The target is a GrpB family protein from Neorhodopirellula lusitana.

Target sequence: MQSPWTDEDSKDPSSAIRLMHHDARWKQEFEQTRSGILQCCEGRVVEVEHVGATAVGGLIARPVIDVVAVVADPCDLSEAVDLIIGLNFRTVDLSPWVGRLPPKTGPGATQCCVKPRHGSPTHLVYVVSQGAALLSQMVRLRDYLRAAPERAIELEEKKLEIWRGTDADPLAYYEAMANEFEELQRKLGQ

Starting minibinder: GVEELLKAYDKQMKKMEEYKHDPQGLYSHFLKAMAVAEKLDAKLGTNLSEEVEKEYRKLKRESQ

Computed backbone of the complex, before any changes:
Amino acid sequence: MQSPWTDEDSKDPSSAIRLMHHDARWKQEFEQTRSGILQCCEGRVVEVEHVGATAVGGLIARPVIDVVAVVADPCDLSEAVDLIIGLNFRTVDLSPWVGRLPPKTGPGATQCCVKPRHGSPTHLVYVVSQGAALLSQMVRLRDYLRAAPERAIELEEKKLEIWRGTDADPLAYYEAMANEFEELQRKLGQ
Amino acid sequence: GVEELLKAYDKQMKKMEEYKHDPQGLYSHFLKAMAVAEKLDAKLGTNLSEEVEKEYRKLKRESQ
Repeated sequence: MQSPWTDEDSKDPSSAIRLMHHDARWKQEFEQTRSGILQCCEGRVVEVEHVGATAVGGLIARPVIDVVAVVADPCDLSEAVDLIIGLNFRTVDLSPWVGRLPPKTGPGATQCCVKPRHGSPTHLVYVVSQGAALLSQMVRLRDYLRAAPERAIELEEKKLEIWRGTDADPLAYYEAMANEFEELQRKLGQ
Repeated sequence: GVEELLKAYDKQMKKMEEYKHDPQGLYSHFLKAMAVAEKLDAKLGTNLSEEVEKEYRKLKRESQ
């Protein structure tokens, strides 16, 4: 099974997780994507948030811009996804890799898109409806790490330990990181 | 707490020196040092953020 974080056309049977120092251009790339999504969706998307490690200044990250795009009307979710695909995105099913995302349909549904349509992903968009738990969870974690740089630095150190300990294997890395984020979310919910 | 912030500040200042020949690494550690320094300045009334900025400019100049 080929990871959604690798070039679809690559014949490499495995693709290690790559971590990069913070790149000043990540904010600019997010802003460009936000503008495109808001414009192409013609009012269906009411909020676009930069989330994940690239949204926290100075933090080491996979060079993938994580984005949450929020539709006001749940009935518009599929159409918003179709419009976003027109911005050189493709849909992706992350469930085999992370196993903790909401279903693609029903209450609280999430659909995922990556850009570019062909090649190694540089952007990952979670398309959700208003009030989705995923949105509040990712924004809360981002805001916490921005406000507590000592905690962001601690998380970076744990991320590097996990990255080395899993030999950058995508499934092992994602599972271990998901456990860390669940623990952080639990502490923040207390 | 303040003690954790001071430890983080010291560590990031040392990391800036360590990465002075890697512009992205230097910048990343500068951002972390600055965020910690700004929080310390707010709590303590210090000028640590000015020291971080001076050190960053110095290291950029020396790194050619």

All structures and outcomes described here are computed predictions, and none comes from an experiment.

What does Y27W do in the binder's second helix, where the tyrosine rests against target A24? The modelled interface deteriorates sharply, and the starting design remains the parent sequence, the one on which the next step builds. The variant cannot be placed on the target with confidence, perhaps because the larger indole ring finds too little room.

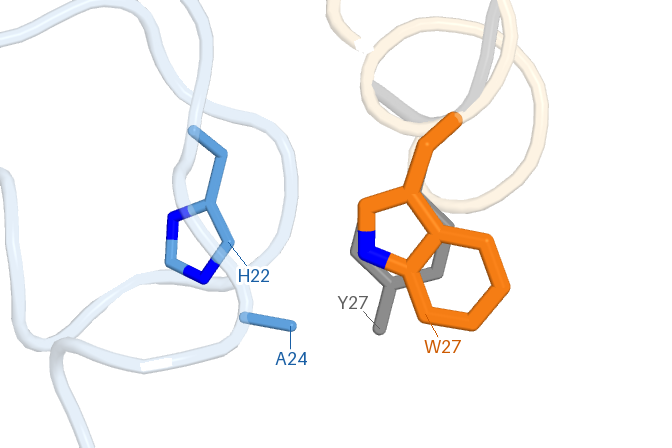
Y27W is overlaid on the parent's pose near target H22 and A24, with the old side chain in gray, the new one in orange and target residues in blue. Only one of the repeated predictions is pictured each time, with dashes for its possible hydrogen bonds; only those that persist from model to model count as bonds in the text.

How does the binder fare with L31M/K32R? Its L31 lies against target H22, G57 and G58, while its K32 hydrogen-bonds to the backbone of target G58, touches I153 and forms a salt bridge with E156. The pair is predicted to be harmful and is dropped. No reliable binding arrangement emerges. Both substitutions preserve chemical class, so side-chain shape may matter at one or both positions.

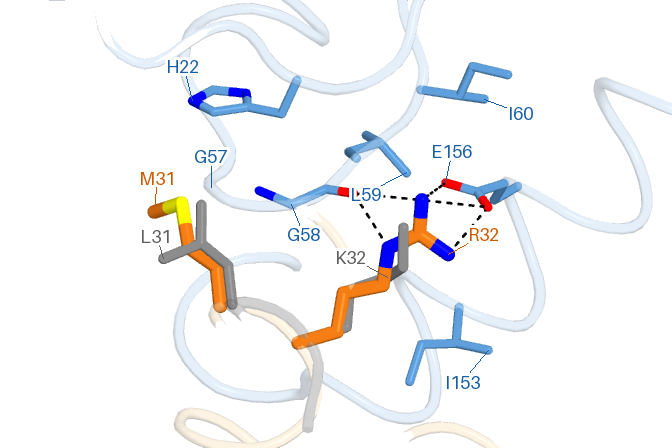
L31M/K32R is shown among target H22, G57, G58, I153 and E156.

What follows from E4D/H29N? Binder E4, in the first helix, makes a salt bridge with target R151, and binder H29, in the second, only grazes target H21. The modelled interface improves, and this variant becomes the parent sequence. D4 keeps the salt bridge and also packs against R151, despite lying near the like charge of target E154. N29 has no lasting contact, while binder K11 now packs against its salt-bridge partner, target E157. The shorter acid may let the first helix sit more snugly, though neither substitution is tested alone.

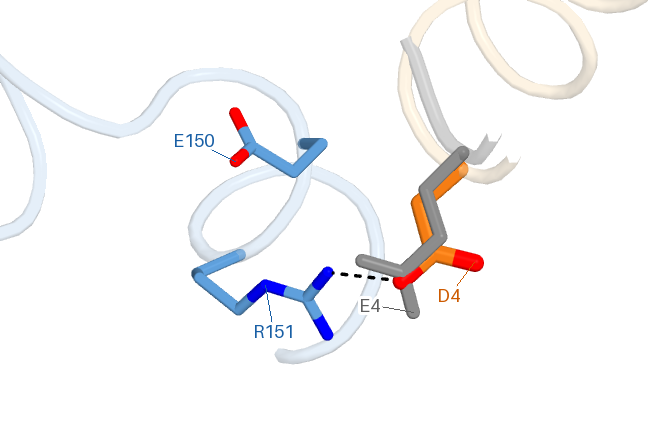
E4D appears beside target E150 and R151.

Does a charge reversal, E50K, matter at a third-helix position that makes no regular contact with the target? It is predicted to be harmless but brings no gain, so the parent sequence stays. The lysine does not engage the target either, which probably explains why both charges serve.

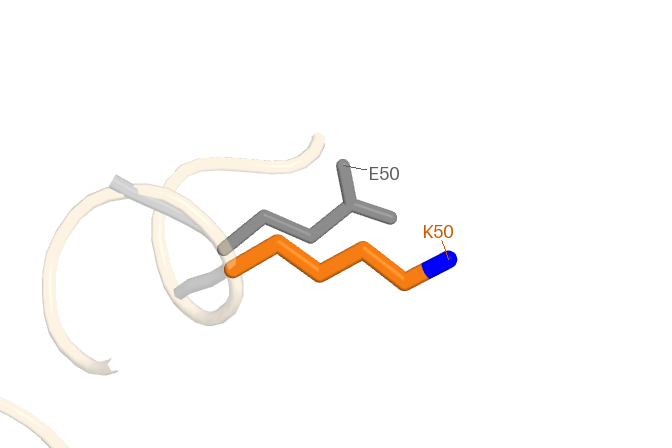
E50K is shown with no target residue close enough to draw.

What happens with Q24N/Y27F? Binder Q24 touches target H21 and hydrogen-bonds to the backbone of H21 and H22, and binder Y27 leans on target A24. This step is predicted to be very harmful and is not kept. N24 still touches H21 but loses the backbone bonds, and F27 only brushes A24. Binder S28 also loses a hydrogen bond to the backbone of target G58, and binder K32 stops packing against target E156. Asparagine may be too short to reach the backbone, although the missing tyrosine hydroxyl could contribute.

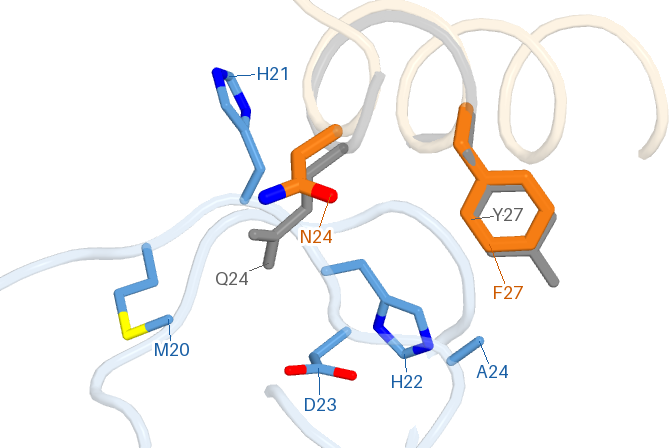
Q24N/Y27F is seen along the target stretch from M20 to A24.

How does K60Y play out near the end of the third helix, where the lysine has no persistent target partner? The modelled interface deteriorates badly, and K60 is retained. The variant has no dependable position on the target, a result the parent's contacts do not explain.

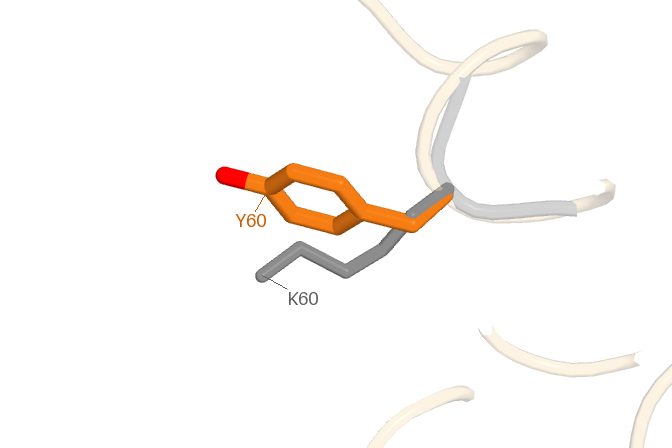
K60Y is laid onto the parent's pose, with no target residue in drawing range.

What is the effect of A8G, which removes a first-helix methyl group that sits against target E150? The substitution is predicted to be strongly harmful and is discarded. The complex can no longer be modelled with confidence. Glycine offers less packing surface and tends to loosen helices, and either effect could be responsible.

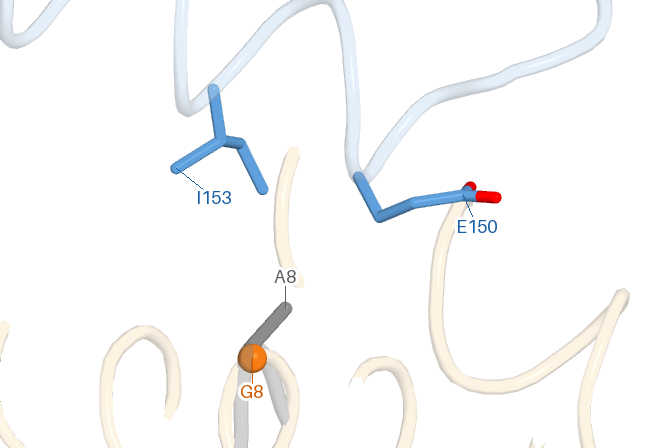
A8G is superimposed on the parent's pose beside target E150 and I153.

What about L5E/V36T, given that binder L5 packs against target E150 and binder V36 against target P149? A large deterioration of the modelled interface follows, leaving the parent sequence as it is. No trustworthy placement is found. A glutamate at position 5 might be repelled by E150, and threonine brings a hydroxyl toward a nonpolar proline ring, but the two effects cannot be separated.

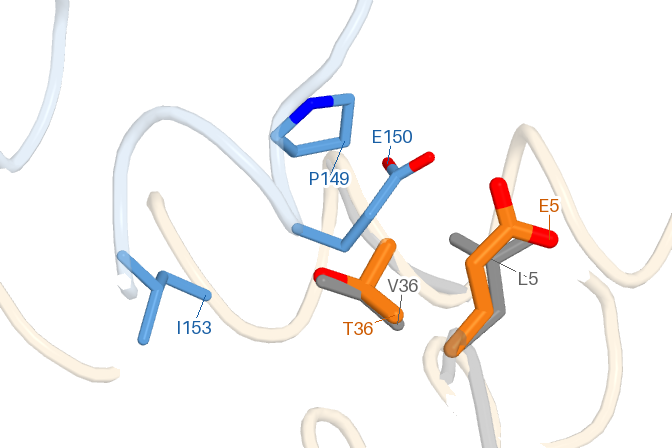
L5E/V36T is overlaid on the parent's pose near target P149, E150 and I153.

How does the design respond to Y27E/K39E? Binder Y27 contacts target A24, while binder K39 hydrogen-bonds to the backbone of target A147, lies on P149 and pairs with the charge of E150. The combination is predicted to be harmless, with no real advantage, and is not carried forward. E27 only skims A24, and E39 only skims A147 and P149. Meanwhile binder K32 gains contact with target L59, and binder D4 is no longer close to target E154. Perhaps the lost contacts count for little, or these shifts compensate for them.

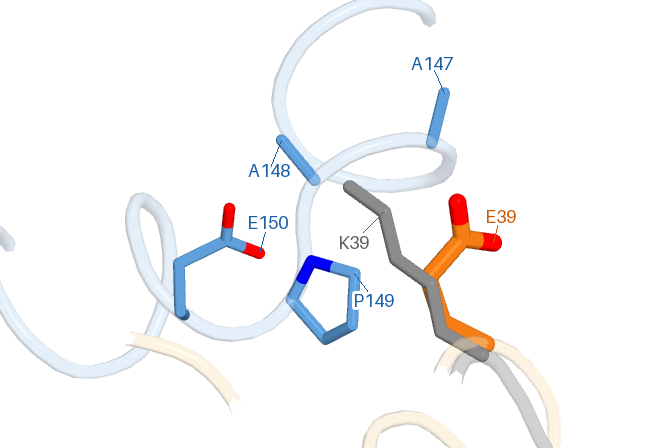
K39E is drawn with target A147, A148, P149 and E150.

What comes of Q24L/S28Q? Both binder residues touch target H21, with Q24 hydrogen-bonding to the target backbone at H21 and H22, and S28 at H22 and G58. The modelled interface deteriorates severely, and the pair is set aside. The binder's placement becomes uncertain. Leucine has no side-chain group for hydrogen bonding, and glutamine may be too long for the space that serine occupies between two target loops.

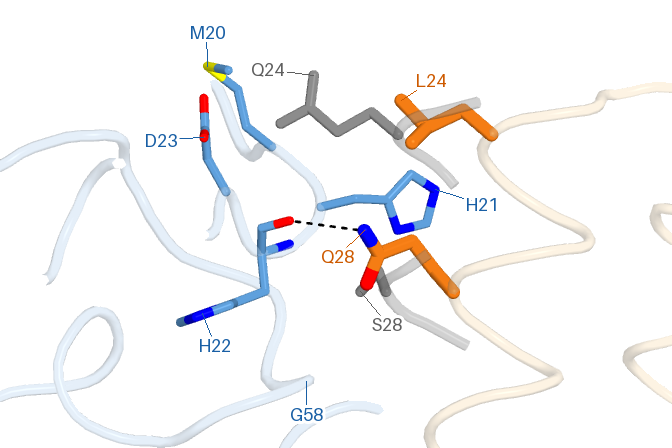
Q24L/S28Q is shown with target M20, H21, H22, D23 and G58.

Does L6I make a difference, at a first-helix leucine with no sustained target contact? The modelled interface is essentially unchanged, and the parent sequence keeps its leucine. Isoleucine likewise stays out of the interface, and its similar size and hydrophobicity probably let it fill the same role.

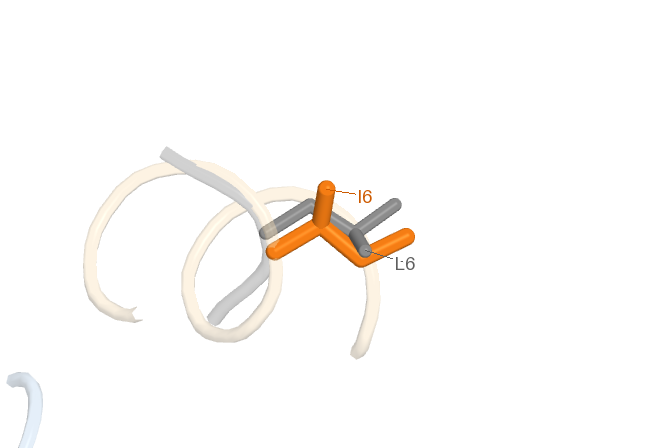
L6I appears without any target residue near enough to include.

How does L5A/Q24S affect the design? Binder L5 sits against target E150, and binder Q24 touches target H21 while hydrogen-bonding to the backbone of H21 and H22. The pair is predicted to be highly harmful, and the parent sequence is retained. The variant settles into no convincing arrangement on the target. Serine may fall short of the backbone that glutamine reaches, and alanine offers less packing surface than leucine, but this step cannot show which matters more.

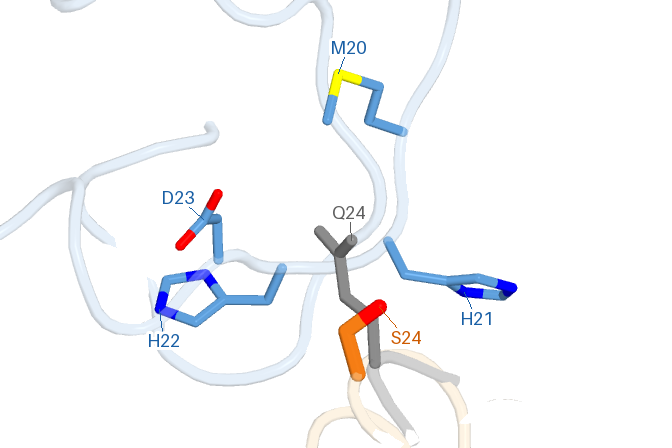
Q24S is laid onto the parent's pose alongside target M20, H21, H22 and D23.

What does R57K bring to the third helix, where the arginine has no stable contact with the target? It is predicted to be helpful and joins the parent sequence. K57 makes no lasting contact either, although binder K32 now packs against target L59. Any benefit seems indirect, and the contacts do not reveal how it arises.

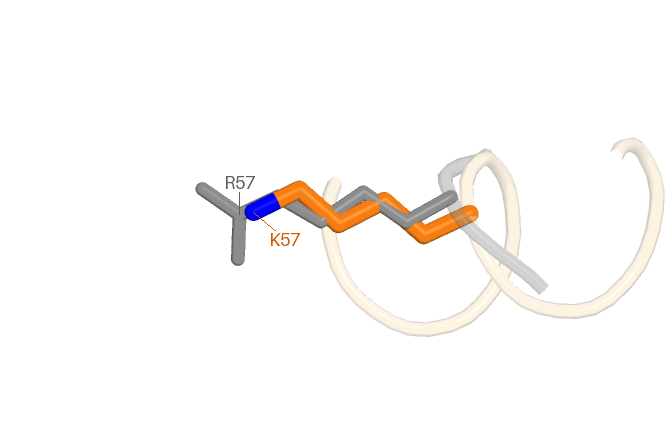
R57K is pictured with no target residue within drawing distance.

Where does Y27N/L31E lead, when binder Y27 rests on target A24 and binder L31 on target H22, G57 and G58? The step is predicted to be very harmful, so neither substitution stays. N27 loses hold of A24, and E31 keeps the two glycines but not H22. Binder S28 also loses its packing on target H21 and its bond to the H22 backbone, and binder K32 leaves target L59. Since position 27 accepted glutamate in an earlier pair, suspicion falls more on the charge at 31, which may be costly to bury against the loops.

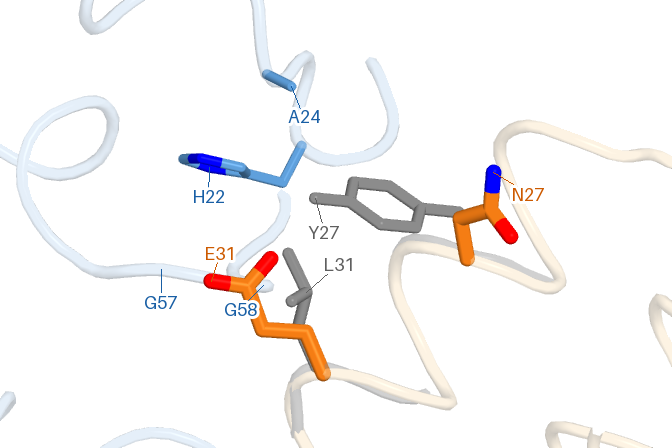
Y27N/L31E is displayed with target H22, A24, G57 and G58.

What if G25D adds a side chain where the binder's glycine makes only glancing contact with target H21? The modelled interface deteriorates greatly, and the glycine is kept. D25 packs against H21 and hydrogen-bonds to it, but binder Y19 and Q24 both stop packing on that histidine, and binder S28 loses its bond to the backbone of target H22. The new contact appears to displace a more valuable set of existing ones.

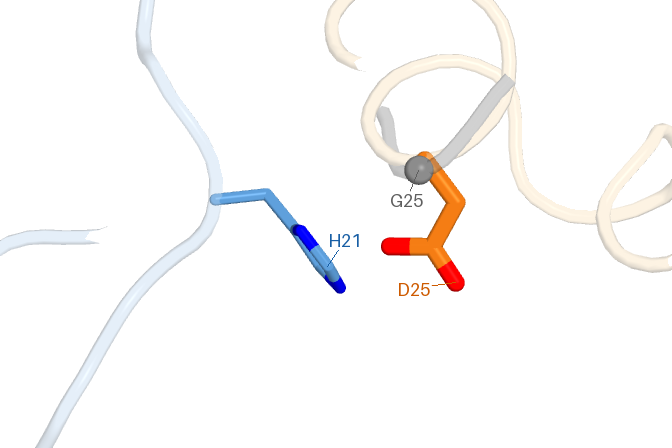
G25D is shown next to target H21.

How does N29Y/K43E turn out, given that neither second-helix residue has a steady partner on the target? The pair is predicted to be helpful and is taken into the parent sequence. Y29 packs against target H21, while E43 stays out of contact. Binder Q24 gains packing on target H22, and binder S28 trades its hydrogen bond to target G58 for packing there. Binder Y19 and K32 let go of target H21 and L59, respectively. An aromatic ring is a plausible partner for histidine, but the charge reversal at 43 may share the credit.

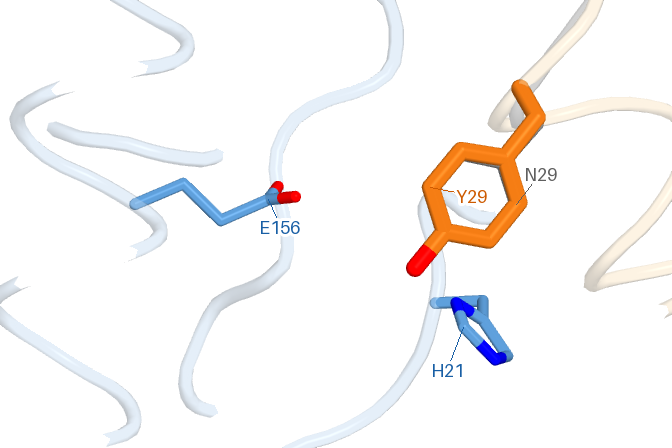
N29Y is drawn with target H21 and E156.

What results from L6I/E43K, which revisits isoleucine at 6 and restores lysine at 43, two binder positions without regular target contact? The modelled interface deteriorates, and the parent sequence stands. Neither new residue engages the target, so contacts offer no explanation. Because L6I alone was harmless in an earlier parent, losing E43 is the likelier cause, possibly through overall charge or helix stability.

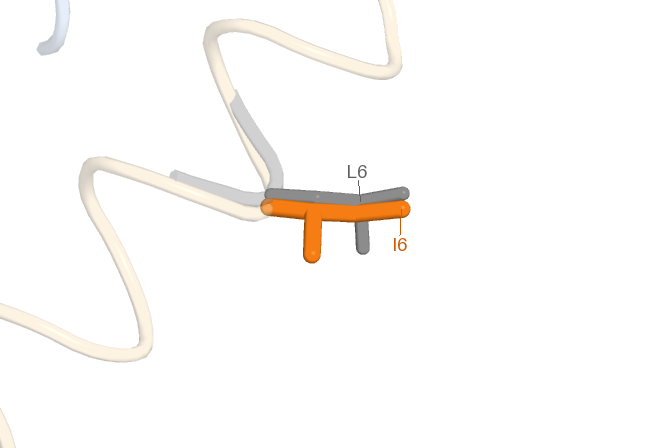
L6I is shown in this later variant, with no target residue close enough to appear.

The best design overall carries E4D/H29Y/K43E/R57K relative to the start. Its modelled interface is greatly improved and is predicted with confidence.

Its sequence is: GVEDLLKAYDKQMKKMEEYKHDPQGLYSYFLKAMAVAEKLDAELGTNLSEEVEKEYKKLKRESQ

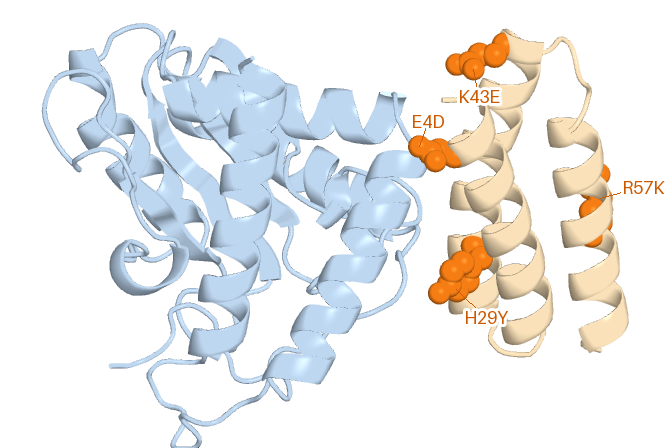
The whole final complex is shown with the target in pale blue, the binder in pale orange and the side chains that differ from the start as orange spheres.

The predictions favor a binder whose second helix fits closely against the target loops at H21 to A24 and G57 to G58. On the binder, this means a glutamine at 24 that can reach the target backbone, a small hydrogen-bonding serine at 28 and a nonpolar leucine at 31. Glycine at 25 leaves room around target H21, and tyrosine at 29 appears to suit that histidine. Lysine at 32 links the backbone of target G58 to the charge of target E156.

Along the target helix, the favored binder sets D4 against target R151 and K11 against target E157. Nonpolar binder L5 and A8 meet target E150, binder Q12 meets target I153, and binder A35 and V36 cover target P149. Binder Y27 and K39 also make contacts, but tolerate joint replacement by glutamate. Away from the interface, the predictions prefer binder K57, K60 and probably E43, for reasons the contacts leave open.

In the binder, the predictions argue against tryptophan at 27, aspartate at 25, glycine at 8 and tyrosine at 60. Less certainly, since the evidence comes from paired substitutions, they also disfavor replacing Q24, enlarging S28 and putting an acid at 5 or 31.